Designing a minibinder against a DUF1797 family protein

The site on this DUF1797 family protein posed a problem of mixed chemistry. Its helices displayed leucine, isoleucine, methionine and phenylalanine right beside aspartates and glutamates. Covering nonpolar surface is generally favorable, but taking water away from a carboxylate is costly, and a binder here had to contend with both.

Target sequence: MKGSQLVAIIKRLEAMQEADSNETQTRRFEKNGDERGLVSYDPQTETFELEEMATHQTFKFDNIDLVAMEIFDLLDDGTDPEDETPSATE

Starting binder, 92 residues: SELFLYAVYRLYKMVQRKYEGGGSKSVFYKLPPKARKRILKVVKSALEELKKENPGIDLEDLSDETLDKLANKIMPKVKKIIKEALEEAANN

Predicted complex (target, then binder):
Amino acid sequence: MKGSQLVAIIKRLEAMQEADSNETQTRRFEKNGDERGLVSYDPQTETFELEEMATHQTFKFDNIDLVAMEIFDLLDDGTDPEDETPSATE
Amino acid sequence: SELFLYAVYRLYKMVQRKYEGGGSKSVFYKLPPKARKRILKVVKSALEELKKENPGIDLEDLSDETLDKLANKIMPKVKKIIKEALEEAANN
Repeated sequence: MKGSQLVAIIKRLEAMQEADSNETQTRRFEKNGDERGLVSYDPQTETFELEEMATHQTFKFDNIDLVAMEIFDLLDDGTDPEDETPSATE
Repeated sequence: SELFLYAVYRLYKMVQRKYEGGGSKSVFYKLPPKARKRILKVVKSALEELKKENPGIDLEDLSDETLDKLANKIMPKVKKIIKEALEEAANN
């Protein structure tokens, strides 16, 4: 269920914000054992930074919803091994 | 930022796809953070208005048809935001 995945991502990001530390918090997001993204949160600037592993491009966000949606896209990019349309056999 | 975030995601992505016309790399990723936040605000406002006009509606279970209509409704505002952001980048 895709909505629950997005909520799970938000909860992980909230935990990074709520860490009782002045240090940068870092989390890895993986799909099928492959690292897809590295997210850092700086509590001093209240800014998330997402690094996309495939391109090594980085993006800064000052909004948790935007970074969560981008992580969700990064994990759900159409490389899922599941078949999207099984053939009818009648 | 919890319960209707999936609805926000669905509408935001539908707007993005309609603007770009398909599966190429998104102009949205290249926009400044301020412009992306403005677009997000337009998306959220459209969903809040829909909820206000239809109090019993479940925003987490909107039909594709409803999302398509909302995306078309807000597309002029989104296009204006993008145009202004690109013009500001060209002036810097």

All structures and binding outcomes described here were computed, not measured. In the starting model, the binder's first helix lay against the target's helices, while its second reached the target loop containing Asp62 and Asn63. Each mutant was made from the baseline, meaning the best design up to that point.

The first change, K13W, replaced a lysine in the binder's first helix that formed a salt bridge with target Asp73. The mutant showed reduced predicted binding and was set aside. Tryptophan found no lasting contact, and although binder Lys25 picked up a bridge to Asp73, this apparently did not make up for removing a positive charge beside an acid.

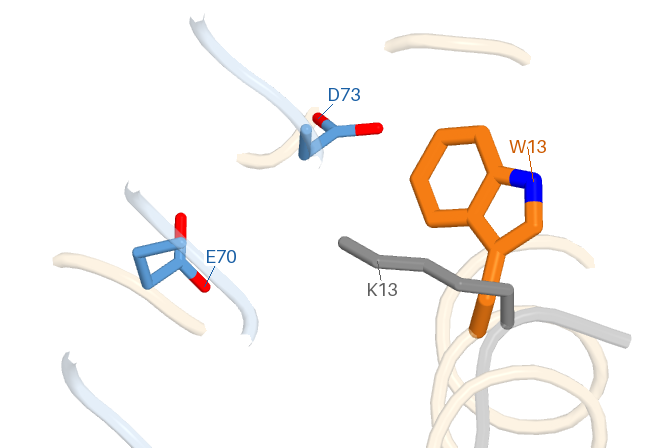
K13W beside target Glu70 and Asp73, with the old side chain in gray, the new one in orange and target residues in blue. Here and below, any dashes link polar atoms that lie close in one sampled model; the discussion ignores those that don't recur across predictions.

K37T altered a second-helix lysine that lay against target Asp62 and Asn63 and paired with the aspartate's charge. With this change in place, the binder was predicted to bind better, and it became the baseline. Thr37 hydrogen-bonded to target Asp62, and binder Tyr9 settled against target Asp73. A short hydroxyl-bearing side chain may have satisfied the carboxylate with less loss of freedom than a long lysine.

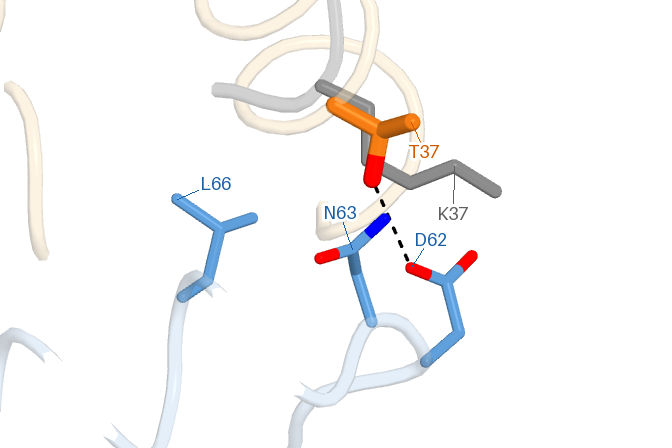
K37T with target Asp62, Asn63 and Leu66.

L5H/P33R/L40N changed three binder residues: Leu5, which touched target Leu6, Ile10 and Asp65 from the first helix, and Pro33 and Leu40, which met target Asp62 and Leu66, respectively, from the second. The combination was predicted to lower affinity and was dropped. His5 kept only target Ile10, Arg33 moved to target Lys60 and Phe61, and Asn40 stayed on Leu66. Making two leucines polar probably weakened nonpolar packing, though no single change could be blamed.

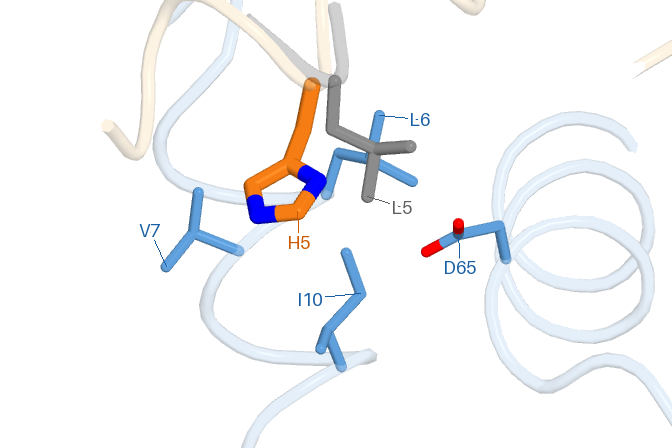
L5H with target Leu6, Val7, Ile10 and Asp65.

In L3N/V8A/S45A, binder Val8 had only grazed target Met69, while Leu3, also in the first helix, and Ser45, in the second, had no consistent partner. Swapping these in gave a stronger predicted binder, and all three were carried forward. Asn3 brushed target Met1, Ala8 still grazed Met69, and Ala45 remained out of contact. Elsewhere, binder Glu2 gained contact with target Gly3 and Ser4 and no longer sat near the like charge of target Glu14. A small shift in seating may have helped, but its source was not isolated.

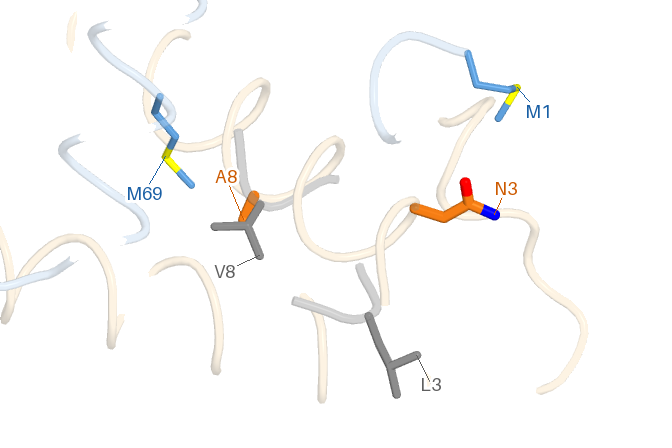
V8A and L3N with target Met1 and Met69.

Next came E2Y/Y9R/E60Y. In the binder's first helix, Glu2 touched target Gly3, Ser4 and Val7, and Tyr9 lay across target Met69, Phe72 and Asp73, hydrogen-bonding to the last. Binder Glu60, in a loop, met target Met1. The prediction was a regression from the baseline, which stood. Arg9 formed a salt bridge to Asp73 and still touched Met69 and Phe72, but Tyr2 kept only Val7, and Tyr60 merely skimmed the target's first residues. The new ion pair apparently did not outweigh the combined losses.

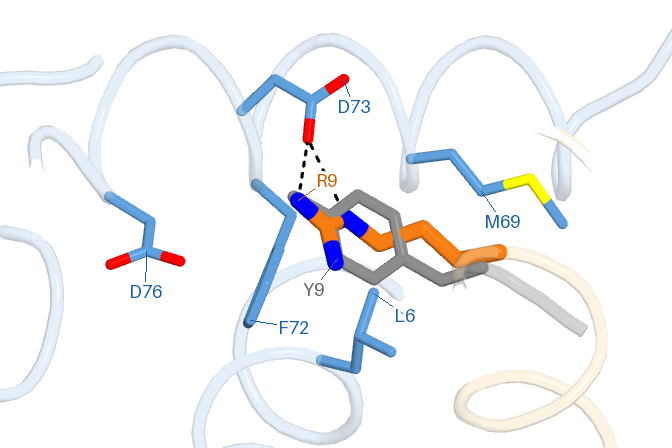
Y9R with target Leu6, Met69, Phe72, Asp73 and Asp76.

I82V shortened a residue in the binder's third helix that had no regular contact with the target. Predicted affinity was about the same, and the baseline kept its isoleucine. Valine made no contact either, so losing a methyl group away from the interface seemed to matter little.

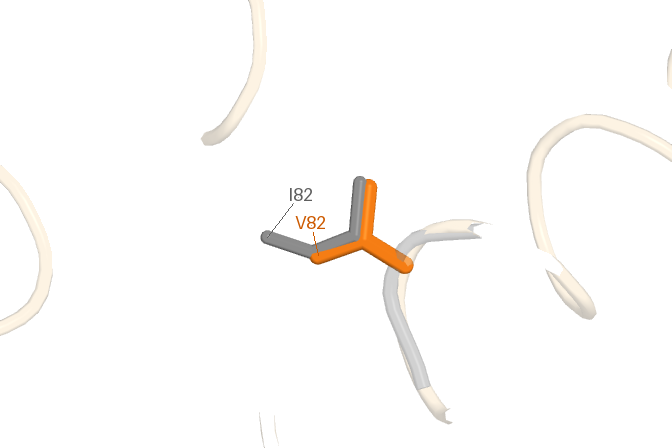
I82V, with no target residue near enough to be drawn.

R36T replaced an arginine in the binder's second helix that hydrogen-bonded to the backbone of target Lys60. This mutant showed improved predicted binding and became the baseline. Thr36 only lightly touched target Phe61 and Leu66, so the contacts did not explain the gain. Possibly the arginine had cost more to immobilize and desolvate than its hydrogen bond returned.

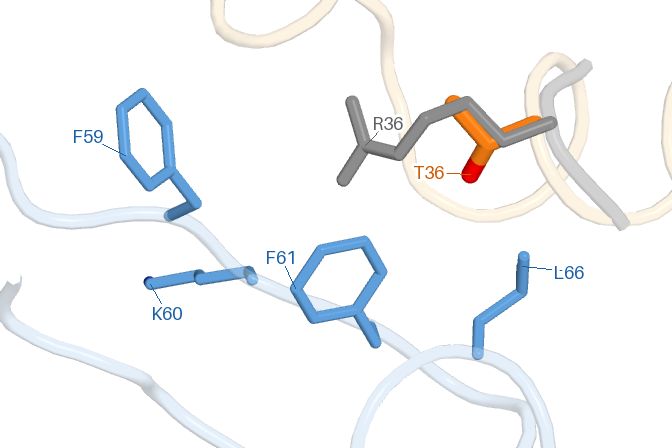
R36T with target Phe59, Lys60, Phe61 and Leu66.

Y12M exchanged a first-helix tyrosine that rested on target Leu66. With methionine there, the binder was expected to bind worse, so tyrosine stayed. Met12 scarcely reached Leu66, and binder Lys25 lost a salt bridge to target Glu52. The broad, rigid ring probably filled this space better than a flexible chain.

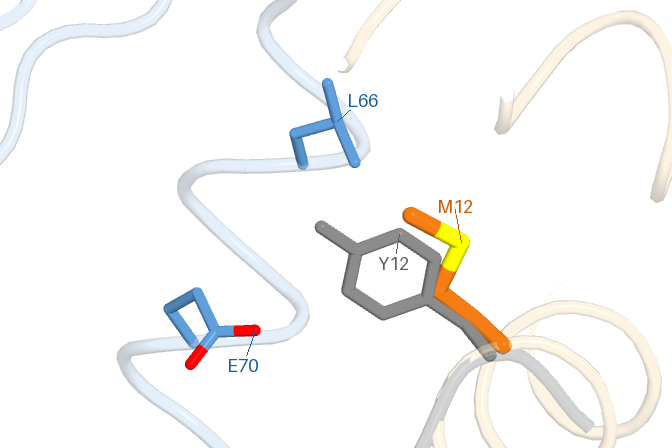
Y12M with target Leu66 and Glu70.

L5W changed binder Leu5 alone, which at this stage contacted target Leu6 and Asp65. The change was computed to lower affinity sharply and was discarded. Trp5 touched both residues and target Ile10 as well, but binder Tyr6 came away from target Leu6, and binder Glu60 from target Met1. The large indole likely made room for itself at the expense of other contacts.

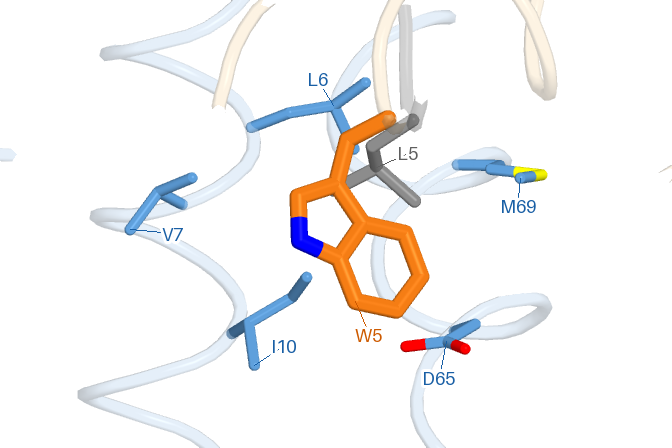
L5W with target Leu6, Val7, Ile10, Asp65 and Met69.

Q16I replaced a first-helix glutamine that just reached target Glu70. The swap left a weaker predicted binder and was not kept. Ile16 made a similarly marginal contact, so the contacts offered no clear explanation, although a polar amide may be a better neighbor for a carboxylate than a hydrocarbon is.

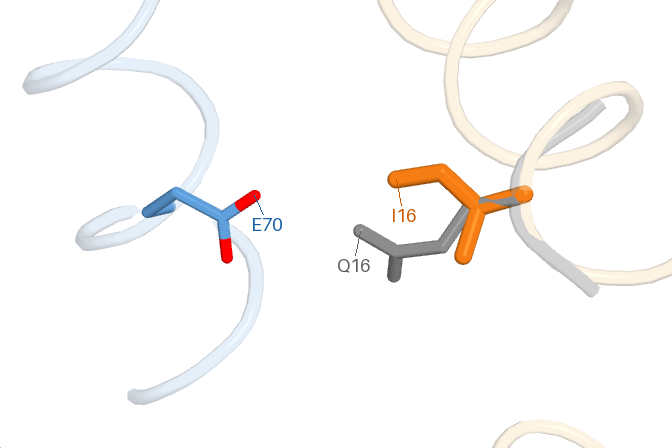
Q16I with target Glu70.

Y9A/Y12F/K13A altered one face of the binder's first helix, where Tyr9 covered target Met69, Phe72 and Asp73, Tyr12 met target Leu66, and Lys13 bridged target Glu70 and Asp73. Predicted binding fell far below the baseline, and the mutant was dropped. It could not be placed reliably on the target, so no new contacts could be read. Removing a ring, its hydrogen bond and a neighboring charge together probably dismantled a central anchor, though each change's share was unknown.

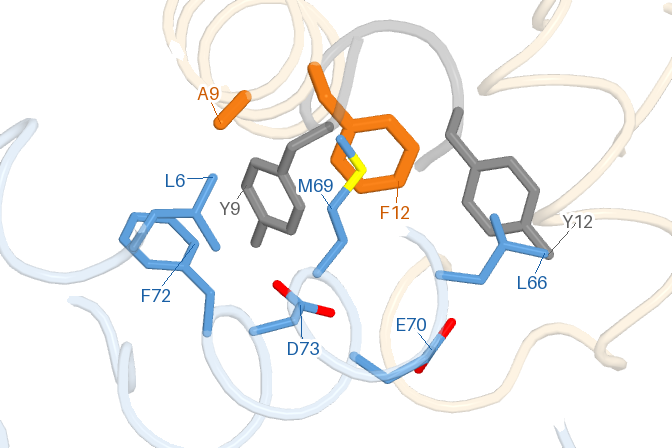
Y9A and Y12F with target Leu66, Met69, Glu70, Phe72 and Asp73.

In L5V/Y6I/P33Y, binder Leu5 had touched target Leu6 and Asp65, binder Tyr6 had met target Lys2, Leu6 and Phe72, and binder Pro33 had lain along target Lys60 to Asp62. Modelled affinity worsened, leaving the baseline as it was. Val5 and Tyr33 kept the old partners and added target Ile10 and Thr47, respectively, but Ile6 touched only target Gly3. Binder Glu2 and Lys13 also lost some packing. Loss of the Tyr6 ring was a plausible cause, though it was not tested alone.

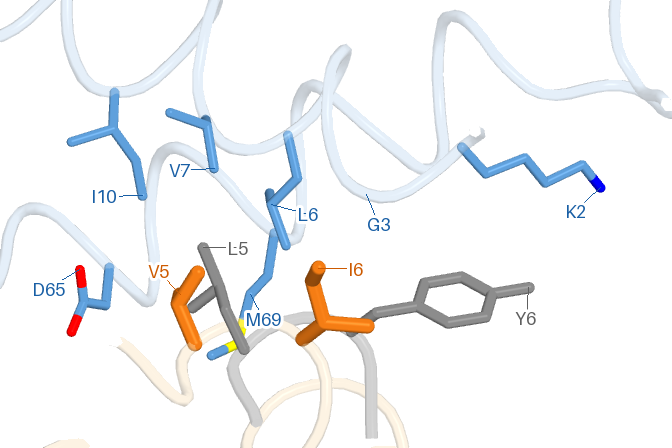
L5V and Y6I with target Lys2, Gly3, Leu6, Ile10 and Asp65.

E2L replaced the binder glutamate lying against target Gly3, Ser4 and Val7. The mutant showed reduced binding in the prediction and was set aside. Leu2 held no persistent contact, suggesting that a bulky nonpolar group fitted poorly against the start of this target helix.

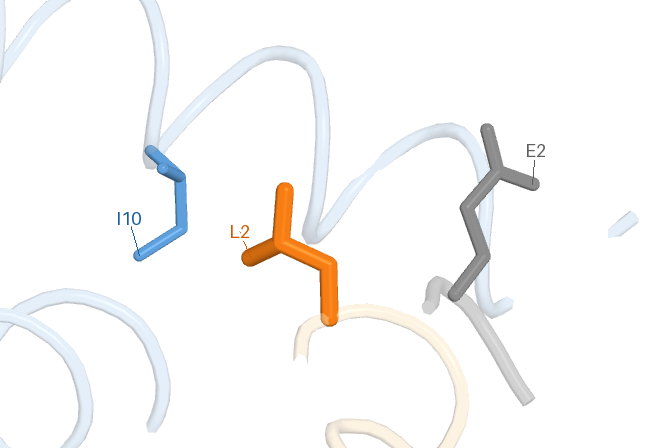
E2L with target Ile10, the old binder laid onto the new pose.

Y9F/V27I/T37K involved two of the binder's hydrogen bonds, from Tyr9 to target Asp73 and from Thr37 to target Asp62, along with Val27, a loop residue without a regular partner. With these changes, the binder was predicted to bind far worse, and none was retained. Phe9 preserved the ring's packing but could not hydrogen-bond, Lys37 only brushed the target, and Ile27 stayed out of contact. Lysine had already fared worse than threonine at position 37, so the tyrosine's hydroxyl may have mattered but could not be assigned the whole loss.

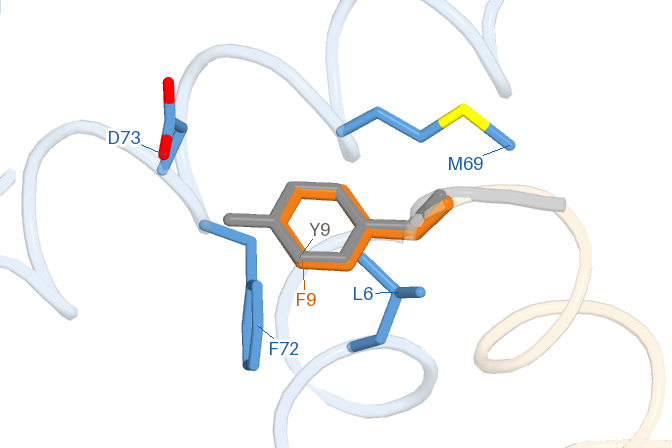
Y9F with target Leu6, Met69, Phe72 and Asp73.

E2A/G23K/I57V combined a change at binder Glu2, still against target Gly3, Ser4 and Val7, with changes at two loop positions that made no sustained contact. The set was predicted to enhance affinity and became the baseline. Ala2 touched only Gly3, while Lys23 and Val57 did not engage the target, so the contacts left the gain unexplained. Alanine may have fitted where leucine had not, but the benefit could have come from any of the three changes.

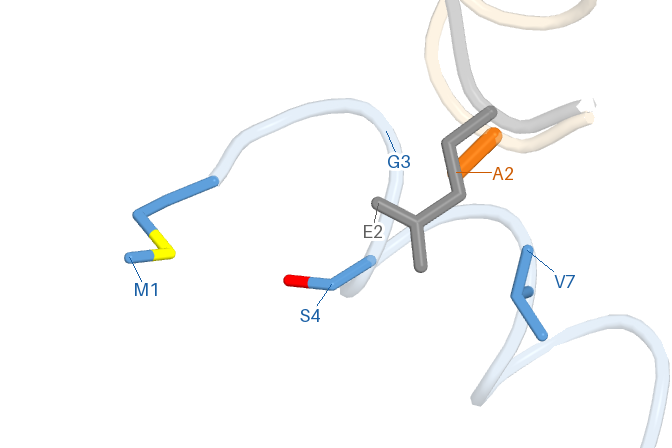
E2A with target Met1, Gly3, Ser4 and Val7.

K25E reversed the charge of a binder loop lysine that bridged target Glu52, Glu70 and Asp73 and leaned on target Phe59. The exchange left a weaker binder in the model, so lysine stayed. Glu25 had no stable partner, and binder Tyr29 moved from target Glu52 and Gln57 to target Glu70. The acidic cluster probably repelled the new carboxylate and unsettled the loop.

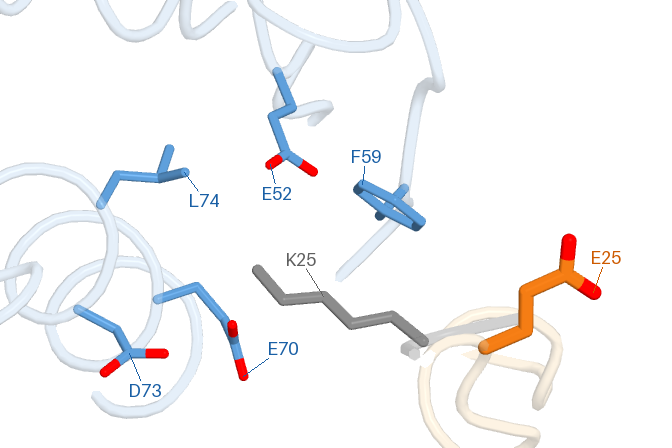
K25E with target Glu52, Phe59, Glu70 and Asp73.

K25G removed the same lysine's side chain from among those target acids and Phe59. Predicted affinity worsened, and the baseline held. Gly25 made no lasting contact, and binder Tyr29 again left target Glu52 and Gln57. Since glycine brought no negative charge, the lysine's own interactions appeared to matter, although added loop flexibility may also have contributed.

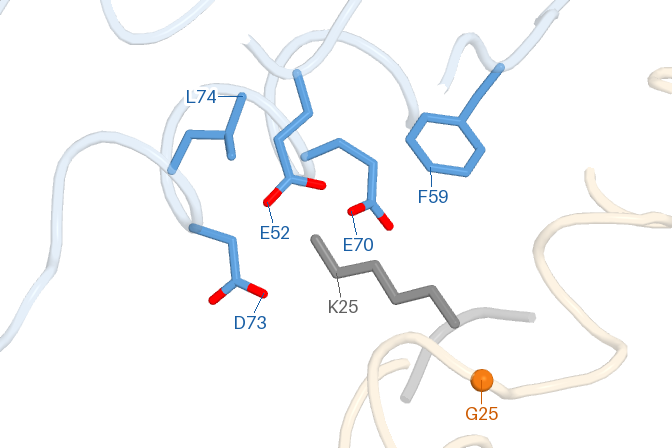
K25G with target Glu52, Phe59, Glu70 and Asp73.

L5Q put a polar side chain of similar size in place of binder Leu5, then touching target Leu6, Ile10 and Asp65. The mutant showed greatly reduced predicted binding and was discarded. Gln5 retained only Ile10. Despite some new contacts elsewhere, binder Tyr6 lost target Leu6, and binder Lys25 lost target Phe59 and Glu70. Taken with the tryptophan result, this suggested that the patch needed both nonpolar character and a leucine-like size.

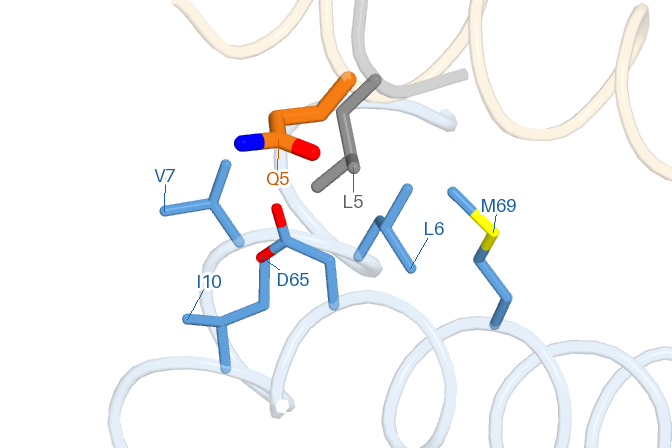
L5Q with target Leu6, Val7, Ile10, Asp65 and Met69.

Y29Q replaced a binder loop tyrosine that lay on the target's strands at Glu52, Gln57 and Phe59 and hydrogen-bonded to Glu52. With glutamine in place, the binder was expected to bind worse, and the change was not adopted. Gln29 hydrogen-bonded to Gln57 and still touched Phe59, but binder Lys25 lost its hold on Glu52 and Phe59. The ring probably both covered the strands and helped position that lysine.

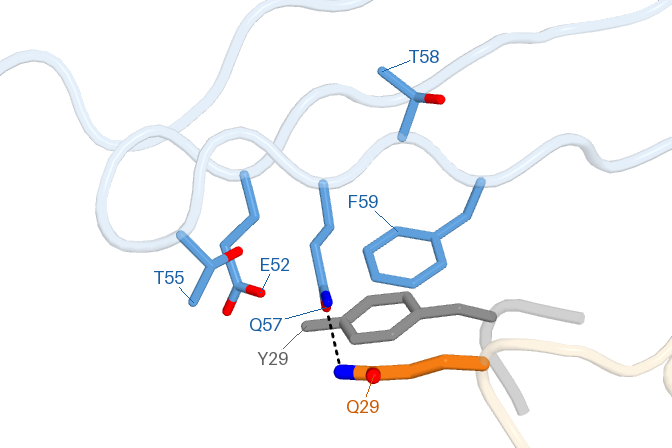
Y29Q with target Glu52, Thr55, Gln57, Thr58 and Phe59.

The best design overall carried E2A/L3N/V8A/G23K/R36T/K37T/S45A/I57V. It was predicted to bind far better than the starting design, and its interface was modelled with confidence.

Final sequence: SANFLYAAYRLYKMVQRKYEGGKSKSVFYKLPPKATTRILKVVKAALEELKKENPGVDLEDLSDETLDKLANKIMPKVKKIIKEALEEAANN

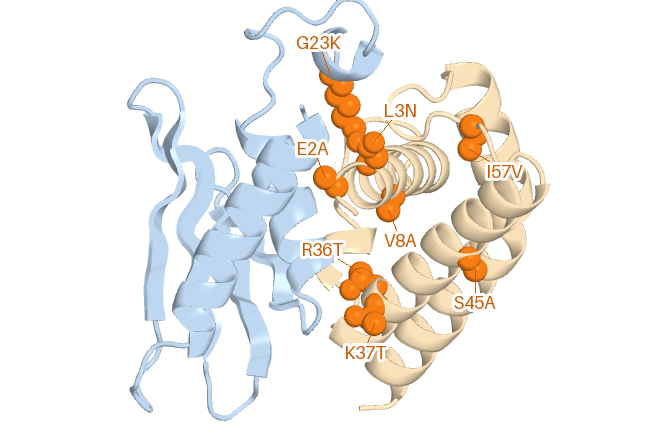
The whole final complex, with the target in pale blue, the binder in pale orange and side chains that differ from the start as orange spheres.

The predictions favored a binder whose first helix covered the target's nonpolar surface with well-fitted side chains. That meant leucine at position 5 against target Leu6 and Ile10, and tyrosines at 6, 9 and 12 across target Leu6, Leu66, Met69 and Phe72, with Tyr9 also hydrogen-bonding to target Asp73. Positions 5 and 12 were tested individually, whereas the case for 6 and 9 rested on combined changes. Beside this surface, the predictions favored positive charge: binder Lys13 and Lys25 served the acidic cluster of target Glu52, Glu70 and Asp73, with binder Tyr29 lying on the adjacent strands.

On the binder's second helix, threonine was preferred over the long basic residues at 36 and 37. Binder Pro33 and Leu40 supplied further packing, and binder Arg17 and Lys44 bridged target Asp73 and Asp65, respectively, though none of these four was changed alone. The predictions argued against a polar or oversized residue at binder position 5, leucine at 2, isoleucine at 16, loss of the interface tyrosines, and removal of the positive charge at 13 or 25.